The site on this bacterial nucleotidyltransferase posed a problem of mixed chemistry. Its largely helical surface set lysines and an arginine close beside glutamates, with aromatic and aliphatic side chains scattered among them. A binder had to cover the nonpolar patches while finding partners for charges of both signs.

Target sequence: MARGEKLQRSFEDFKASFEKLNEAVSDTFRAQYKEEIIIEIVTKRFEYTYETLWKLLKELLLEEGVETATPLQCFKEAFKIGLVSQESEEIFPLIVKKRNEIVHIYSADKAYEIYLLIRNSFIPAITAVSKNLQKRIHIS

Starting minibinder, 66 residues: QNFNYRLGKEPTTKEEKIEDAYFNLIDATGQVEYYLAEGIDFPYLDEDETFEGLEITLKDFLRALQ

This is the structural model for those sequences.
């Protein structure tokens, strides 16, 4: 019913989850745990951020008359309206692929590979979308 | 599989439309797989939303095949 309230709550959920993800990759946080533990924490917090992000996009797109059913569709439509920049166009399909692969992680090498992608590639791309979302939603 | 999906490419041929619908369906199956593996313990996964996504993308894929 309260369209603006649902979007605002979705944005708050995304910001809270993304804040925790950024905390987990910080130098101070990473110094507290062995690398294996950091990899697990970062990966889990990325999973939360991924879900809150695409659901926020789904809600925003619905307000603009665009229906979506999957994360990939959300990122495609977000790209069309400028929330996902040209610099990030190739990153988001990779985000979708790697997130869907997490349930199949059976080796430490694969877990480390995904962790490095999250830290070095996915977080910067999500940060850029977050800034664009802030401007578009006008949340104080 | 080789995930060469481009956000900015709009499908125009029948083959391209089938491929686009296929990638959306595969993404939805990934959400279902994730839900089945972790749904009860994962606060942001919703059963109804997840399976609705599978239903919608499957119908879209079948329509693209026509």
């Amino acid at each position: 019913m309260a369209r603006g309230e649902k979007l605002q709550r979705s944005f708050e959920d995304f910001k809270a989850s993304f804040e925790k993800l950024n905390e987990a990759v910080s130098d101070t946080f990473r110094a507290q745990y062995k690398e294996e533990i950091i990899i697990e924490i970062v990966t889990k917090r990325f999973e939360y951020t991924y879900e809150t992000l695409w659901k926020l996009l789904k809600e925003l797109l619905l307000e603009e008359g665009v229906e979506t059913a999957t994360p990939l569709q959300c990122f495609k439509e977000a790209f069309k309206i400028g929330l996902v920049s040209q610099e990030s166009e190739e990153i988001f399909p990779l985000i979708v692929k790697k997130r869907n692969e997490i349930v199949h992680i059976y080796s430490a090498d694969k877990a480390y590979e995904i962790y490095l992608l999250i830290r070095n590639s996915f977080i910067p791309a999500i940060t850029a979308v977050s800034k664009n979302l802030q401007k578009r939603i006008h949340i104080s | 599989q080789n995930f060469n999906y481009r956000l900015g490419k709009e499908p125009t041929t029948k083959e391209e439309k089938i491929e686009d619908a296929y990638f959306n369906l595969i993404d939805a199956t990934g959400q279902v797989e994730y839900y089945l593996a972790e749904g009860i313990d994962f606060p942001y996964l919703d059963e109804d939303e997840t399976f609705e996504g599978l239903e919608i993308t499957l119908k879209d894929f079948l329509r693209a095949l026509q």

All structures here were computed, and every verdict on binding came from a predicted score for the interface, not from a measurement. Each mutant was made from, and compared with, the best design up to that point, called the reference.

D20E/E38K changed two acids on the binder's first helix. Asp20 had formed a salt bridge with target Lys76, while Glu38 had paired with target Lys44 but lay near the like-charged Glu47. The mutant was superior by the score and became the reference. Glu20 kept the bridge and also lay against Lys76, and Lys38 paired with Glu47 at the price of sitting near Lys44. Longer reach, the exchange of charge partners, or both may have helped.

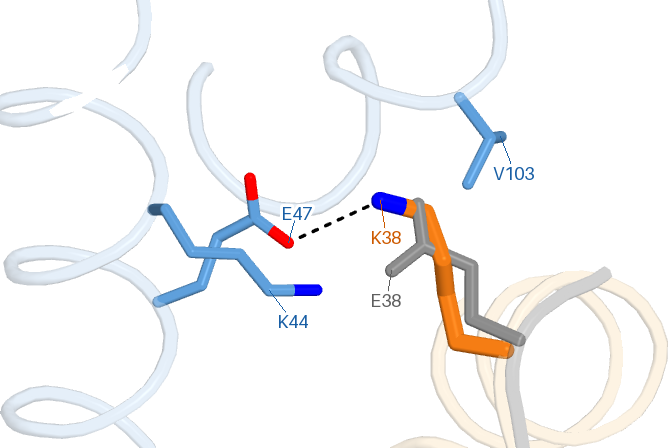
E38K beside target Lys44, Glu47 and Val103, with the old side chain gray, the new one orange and target residues blue. Only one of the repeated predictions is pictured each time, with dashes for its possible hydrogen bonds; the text goes by what most predictions agree on, which may be fewer bonds.

In R6Y/E49D, the binder's loop residue Arg6 had been paired with target Glu90. Glu49, on the second helix, had rested on target Trp54 and bridged to Lys55 and Lys58. Predicted affinity was lower. Tyr6 leaned on target Glu89, and Asp49 made no lasting contact. Lost ion pairs were the likely cost at either position, with aspartate apparently too short to reach the lysines.

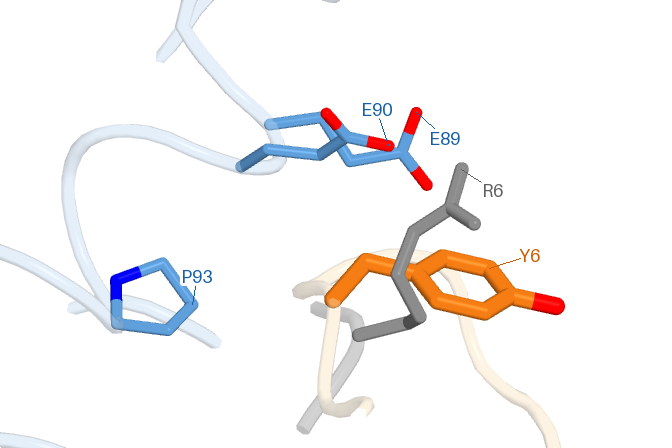
R6Y with target Glu89, Glu90 and Pro93.

D27Y/I56V altered both helices. Binder Asp27 had hydrogen-bonded to target Thr70, Asn100 and the backbone of Leu72, and Ile56 had touched target Ala69. The pair was computed to be strongly unfavorable. Val56 still met Ala69, but Tyr27 lay against target Leu72, Val96 and Lys97 without any of those hydrogen bonds. Nonpolar contact was probably a poor exchange for a compact polar network.

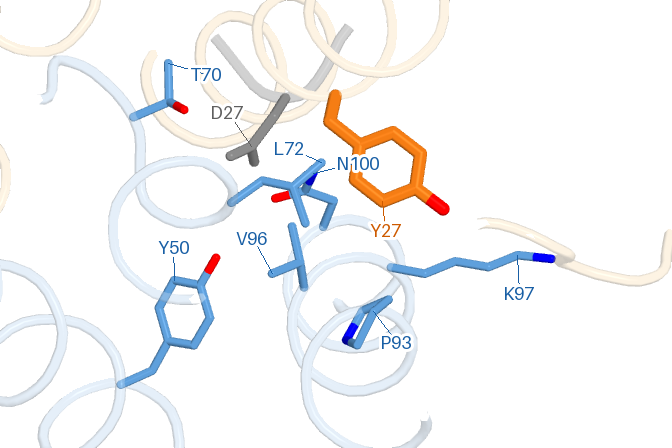
D27Y among target Tyr50, Thr70, Leu72, Pro93, Val96, Lys97 and Asn100.

F42N replaced a ring in the loop between the binder's helices that had contacted target Lys44, Glu47, Tyr48 and Glu51. Predicted affinity was higher, and this mutant became the reference. Asn42 touched only Tyr48, but the backbone of neighboring Asp41 gained hydrogen bonds to target Lys44 and Tyr48, and binder Lys38 reached target Val103. Removing a bulky ring from charged surroundings may have let this segment settle closer.

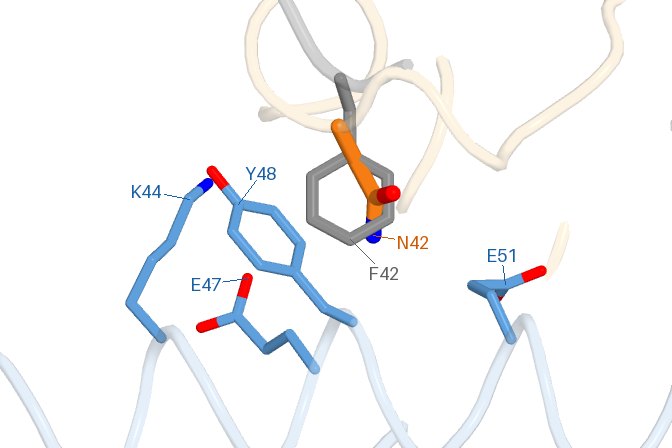
F42N with target Lys44, Glu47, Tyr48 and Glu51.

L7K/G8A fell in the binder's N-terminal loop. Leu7 had nestled among target Phe75, Lys76, Phe79, Glu89 and Pro93, and the Gly8 backbone had hydrogen-bonded to Glu89. By the score, the mutant was far inferior. Lys7 found no stable partner, Ala8 moved against target Phe79 and Lys80, and binder Phe3 shifted to a different patch. A charge in place of the leucine anchor, or the loss of glycine's flexibility, plausibly displaced the loop.

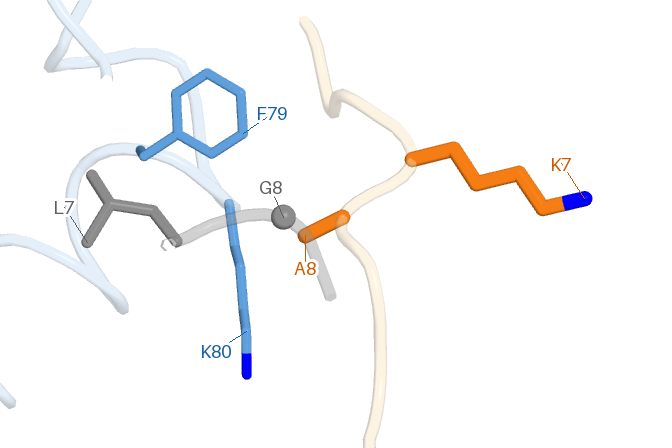
L7K/G8A near target Phe79 and Lys80, with the old binder overlaid on the new pose.

E20Q/L45E removed one acid and introduced another. Binder Glu20 had been paired with target Lys76, and Leu45, in the loop between helices, had rested on target Glu51. These substitutions were computed to be unfavorable. Gln20 held Lys76 through a hydrogen bond instead of a salt bridge, while Glu45 paired with target Arg99 but sat against Glu51. Weaker attraction at the first position and repulsion at the second could each have contributed.

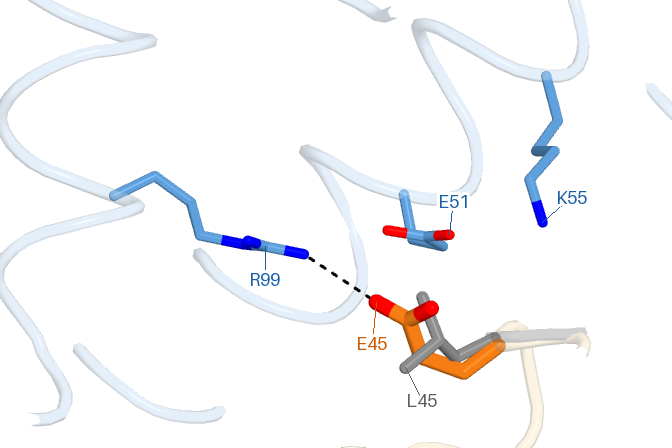
L45E with target Glu51, Lys55 and Arg99.

Y34D/A37R changed successive turns of the first helix. Binder Tyr34 had hydrogen-bonded to target Glu47 and lain across Glu47, Arg99 and Val103, and Ala37 had also met Val103. Predicted affinity was much lower. Asp34 bridged to Arg99 but brought negative charge near Glu47, and Arg37 only grazed target Ile102 and Val103. Binder Asp27 and Gln31 also lost hydrogen bonds, suggesting a disturbance that spread along the helix.

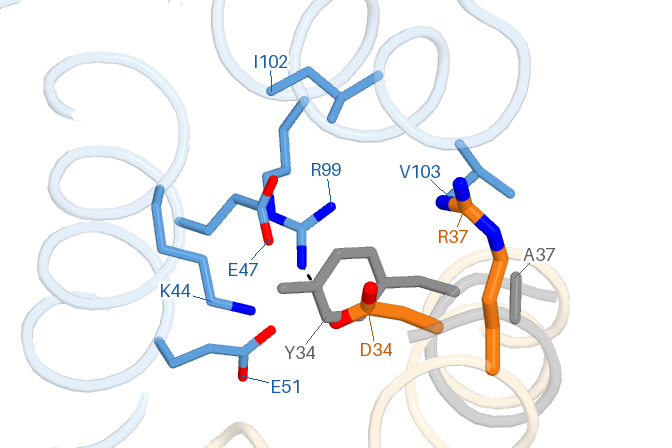
Y34D/A37R among target Lys44, Glu47, Glu51, Arg99, Ile102 and Val103.

G30S added a side chain on the first helix, where glycine had just brushed target Arg99 and Asn100. The score was essentially unchanged, so the reference stayed. Ser30 contacted Asn100, while binder Asp27 lost its hydrogen bond to that residue. The gain and loss may have cancelled.

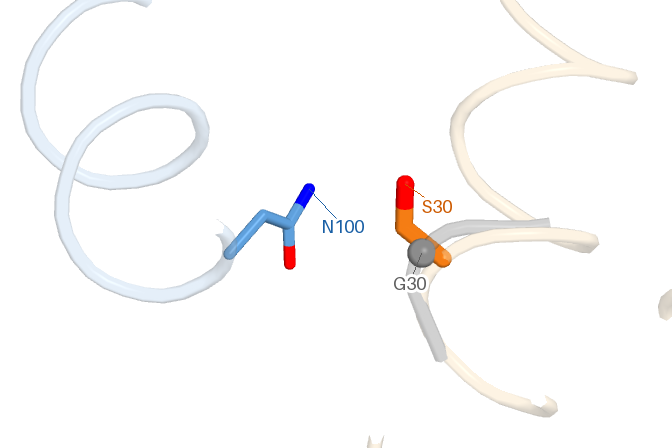
G30S next to target Asn100.

I56V, on its own, trimmed the second-helix residue touching target Ala69. Predicted affinity was about the same, and the substitution was not kept. Valine preserved the contact, so the extra carbon seemed dispensable. This also pointed to D27Y as the damaging half of the earlier pair.

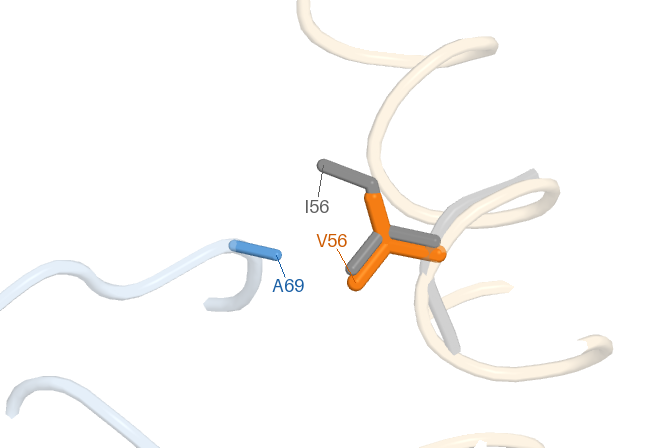
I56V next to target Ala69.

K38L/N42Q revisited two positions already changed. Binder Lys38 had paired with target Glu47 and touched Val103, near Lys44, and Asn42 had rested on target Tyr48. The mutant was inferior by the score. Leu38 kept only the Val103 contact, Gln42 reached target Glu51 as well as Tyr48, and the backbone bond from binder Asp41 to Lys44 disappeared. The missing ion pair may have mattered, or glutamine, like phenylalanine, may have been too large for this loop.

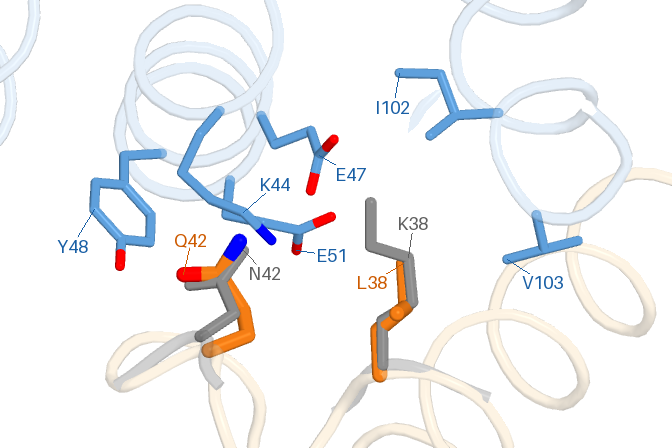
K38L/N42Q with target Lys44, Glu47, Tyr48, Glu51, Ile102 and Val103.

Y44F removed the hydroxyl from a binder loop residue that had contacted target Asp13, Tyr48 and Thr52, with its backbone bonded to Lys55. The change was computed to be neutral and was not carried forward. Phe44 kept all these contacts, implying that the hydroxyl added little.

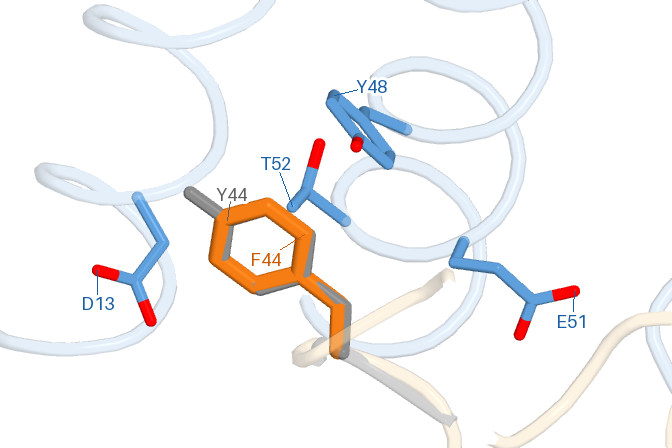
Y44F with target Asp13, Tyr48, Glu51 and Thr52.

Y5N exchanged an N-terminal loop ring that had covered target Leu72 and Pro93 for a small amide. Predicted affinity was lower. Asn5 only skimmed target Glu89, Glu90 and Pro93, and binder Phe3 lost its hold on Pro93 and Lys97. The tyrosine probably both covered nonpolar surface and steadied its neighbor.

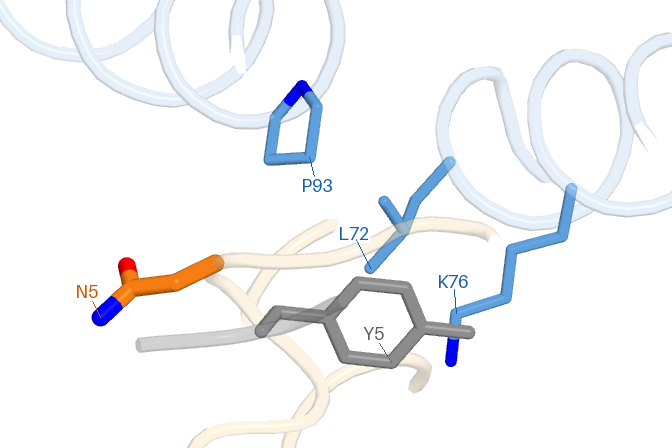
Y5N with target Leu72, Lys76 and Pro93.

F3Y/Y34W enlarged two binder aromatics: Phe3, which had lain on target Pro93 and Lys97, and Tyr34, which had spanned target Glu47, Arg99 and Val103. The combination was computed to be unfavorable. Tyr3 traded Pro93 for Leu94. Trp34 added contact with target Ile102 and bonded to the Arg99 backbone instead of Glu47, while binder Ala37 and Lys38 lost touch with Val103. The larger ring may have crowded its neighbors, although the shift at position 3 could also have been responsible.

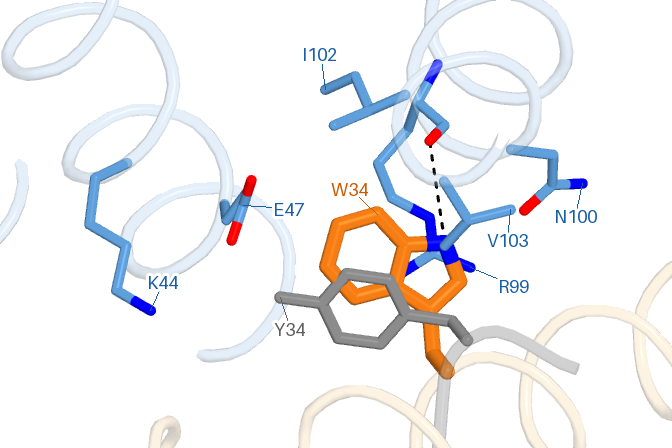
Y34W among target Lys44, Glu47, Arg99, Asn100, Ile102 and Val103.

E20S/Y34I shortened the binder's partners for target Lys76 and Glu47, respectively. This mutant was markedly inferior by the score. Ser20 hardly reached Lys76. Ile34 contacted target Arg99, Asn100 and Val103 but could not hydrogen-bond to Glu47, and binder Gln31 lost its bond to Arg99. Giving up polar links at two points on one helix was the likely cause.

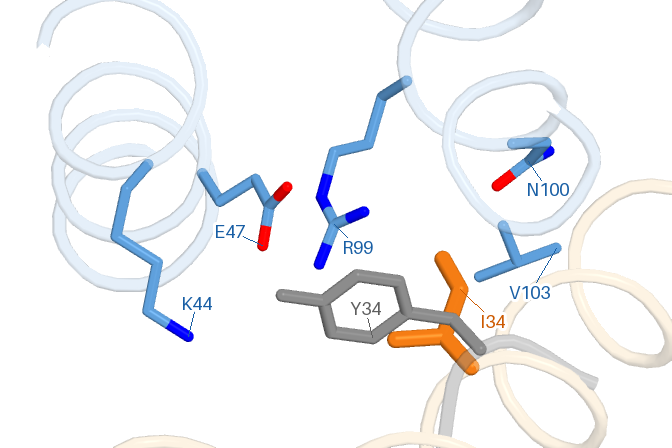
Y34I with target Lys44, Glu47, Arg99, Asn100 and Val103.

E33T/Y34R changed adjacent binder residues. Glu33 had touched target Val103 and hydrogen-bonded to His104, beside Tyr34 and its link to target Glu47. Predicted affinity was far lower. Thr33 made only glancing contact with Val103, and Arg34 paired with target Glu51 and bonded to Asn100 but lay against the like-charged Arg99. The new bonds apparently did not offset that repulsion and the lost contacts. Every replacement of Tyr34 gave up the Glu47 hydrogen bond, though none was tested alone.

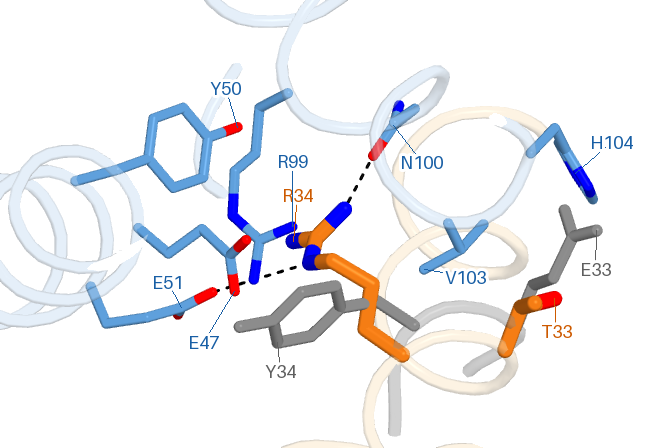
E33T/Y34R among target Glu47, Tyr50, Glu51, Arg99, Asn100, Val103 and His104.

G30D/A37V enlarged two small binder residues, Gly30 near target Arg99 and Asn100, and Ala37 on target Val103. The mutant was level with the reference by the score and was not adopted. Asp30 took over the Asn100 hydrogen bond from binder Asp27, and Val37 still met Val103. Binder Lys38 gained target Ile102 but lost its bridge to Glu47. Contacts seemed to have been redistributed without net benefit.

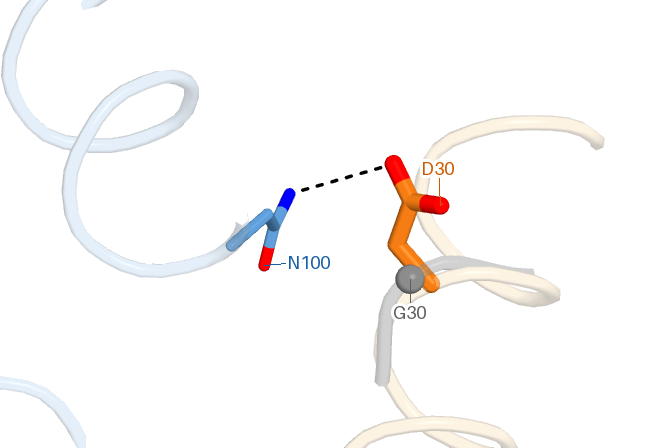
G30D next to target Asn100.

The best design overall was D20E/E38K/F42N. It was far superior to the start by the score, and its interface was predicted with confidence.

Final sequence: QNFNYRLGKEPTTKEEKIEEAYFNLIDATGQVEYYLAKGIDNPYLDEDETFEGLEITLKDFLRALQ

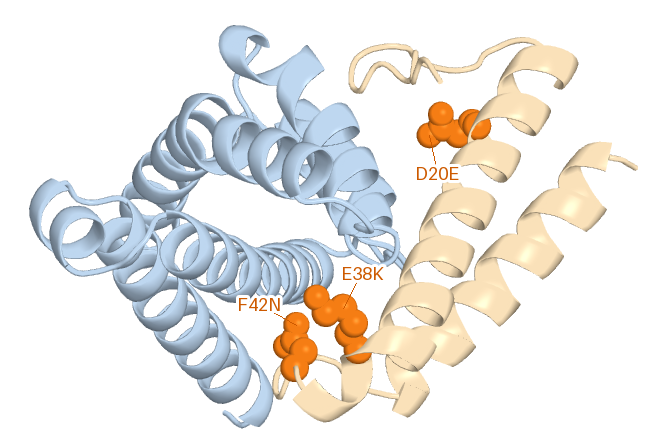
The final complex, with the target pale blue, the binder pale orange and the side chains that differ from the start as orange spheres.

The predictions favored a binder with nonpolar anchors in its N-terminal loop: Leu7, followed by glycine, against target Phe75, Phe79 and Pro93, and a ring at position 5 over Leu72 and Pro93. Along the first helix they favored Asp27 for the hydrogen bonds around target Thr70 and Leu72, and Tyr34 across Glu47, Arg99 and Val103. With less certainty, because they were changed only in pairs, they also favored glutamate at 20 for target Lys76, lysine at 38 near Glu47, and glutamate at 49 for Lys55 and Lys58. Binder position 42 was best served by a small amide. Position 44 accepted either tyrosine or phenylalanine, 56 accepted valine, and 30 tolerated small polar side chains.

The things to avoid, by the same predictions, were bulk at binder positions 27 and 42, shortened side chains that no longer reached the target's lysines, and charge in place of Leu7, Tyr34 or Leu45. Around target Glu47, Glu51 and Arg99, charges placed at 34 or 45 each gained a salt bridge but also met a like charge, and every mutant carrying one had lower predicted affinity.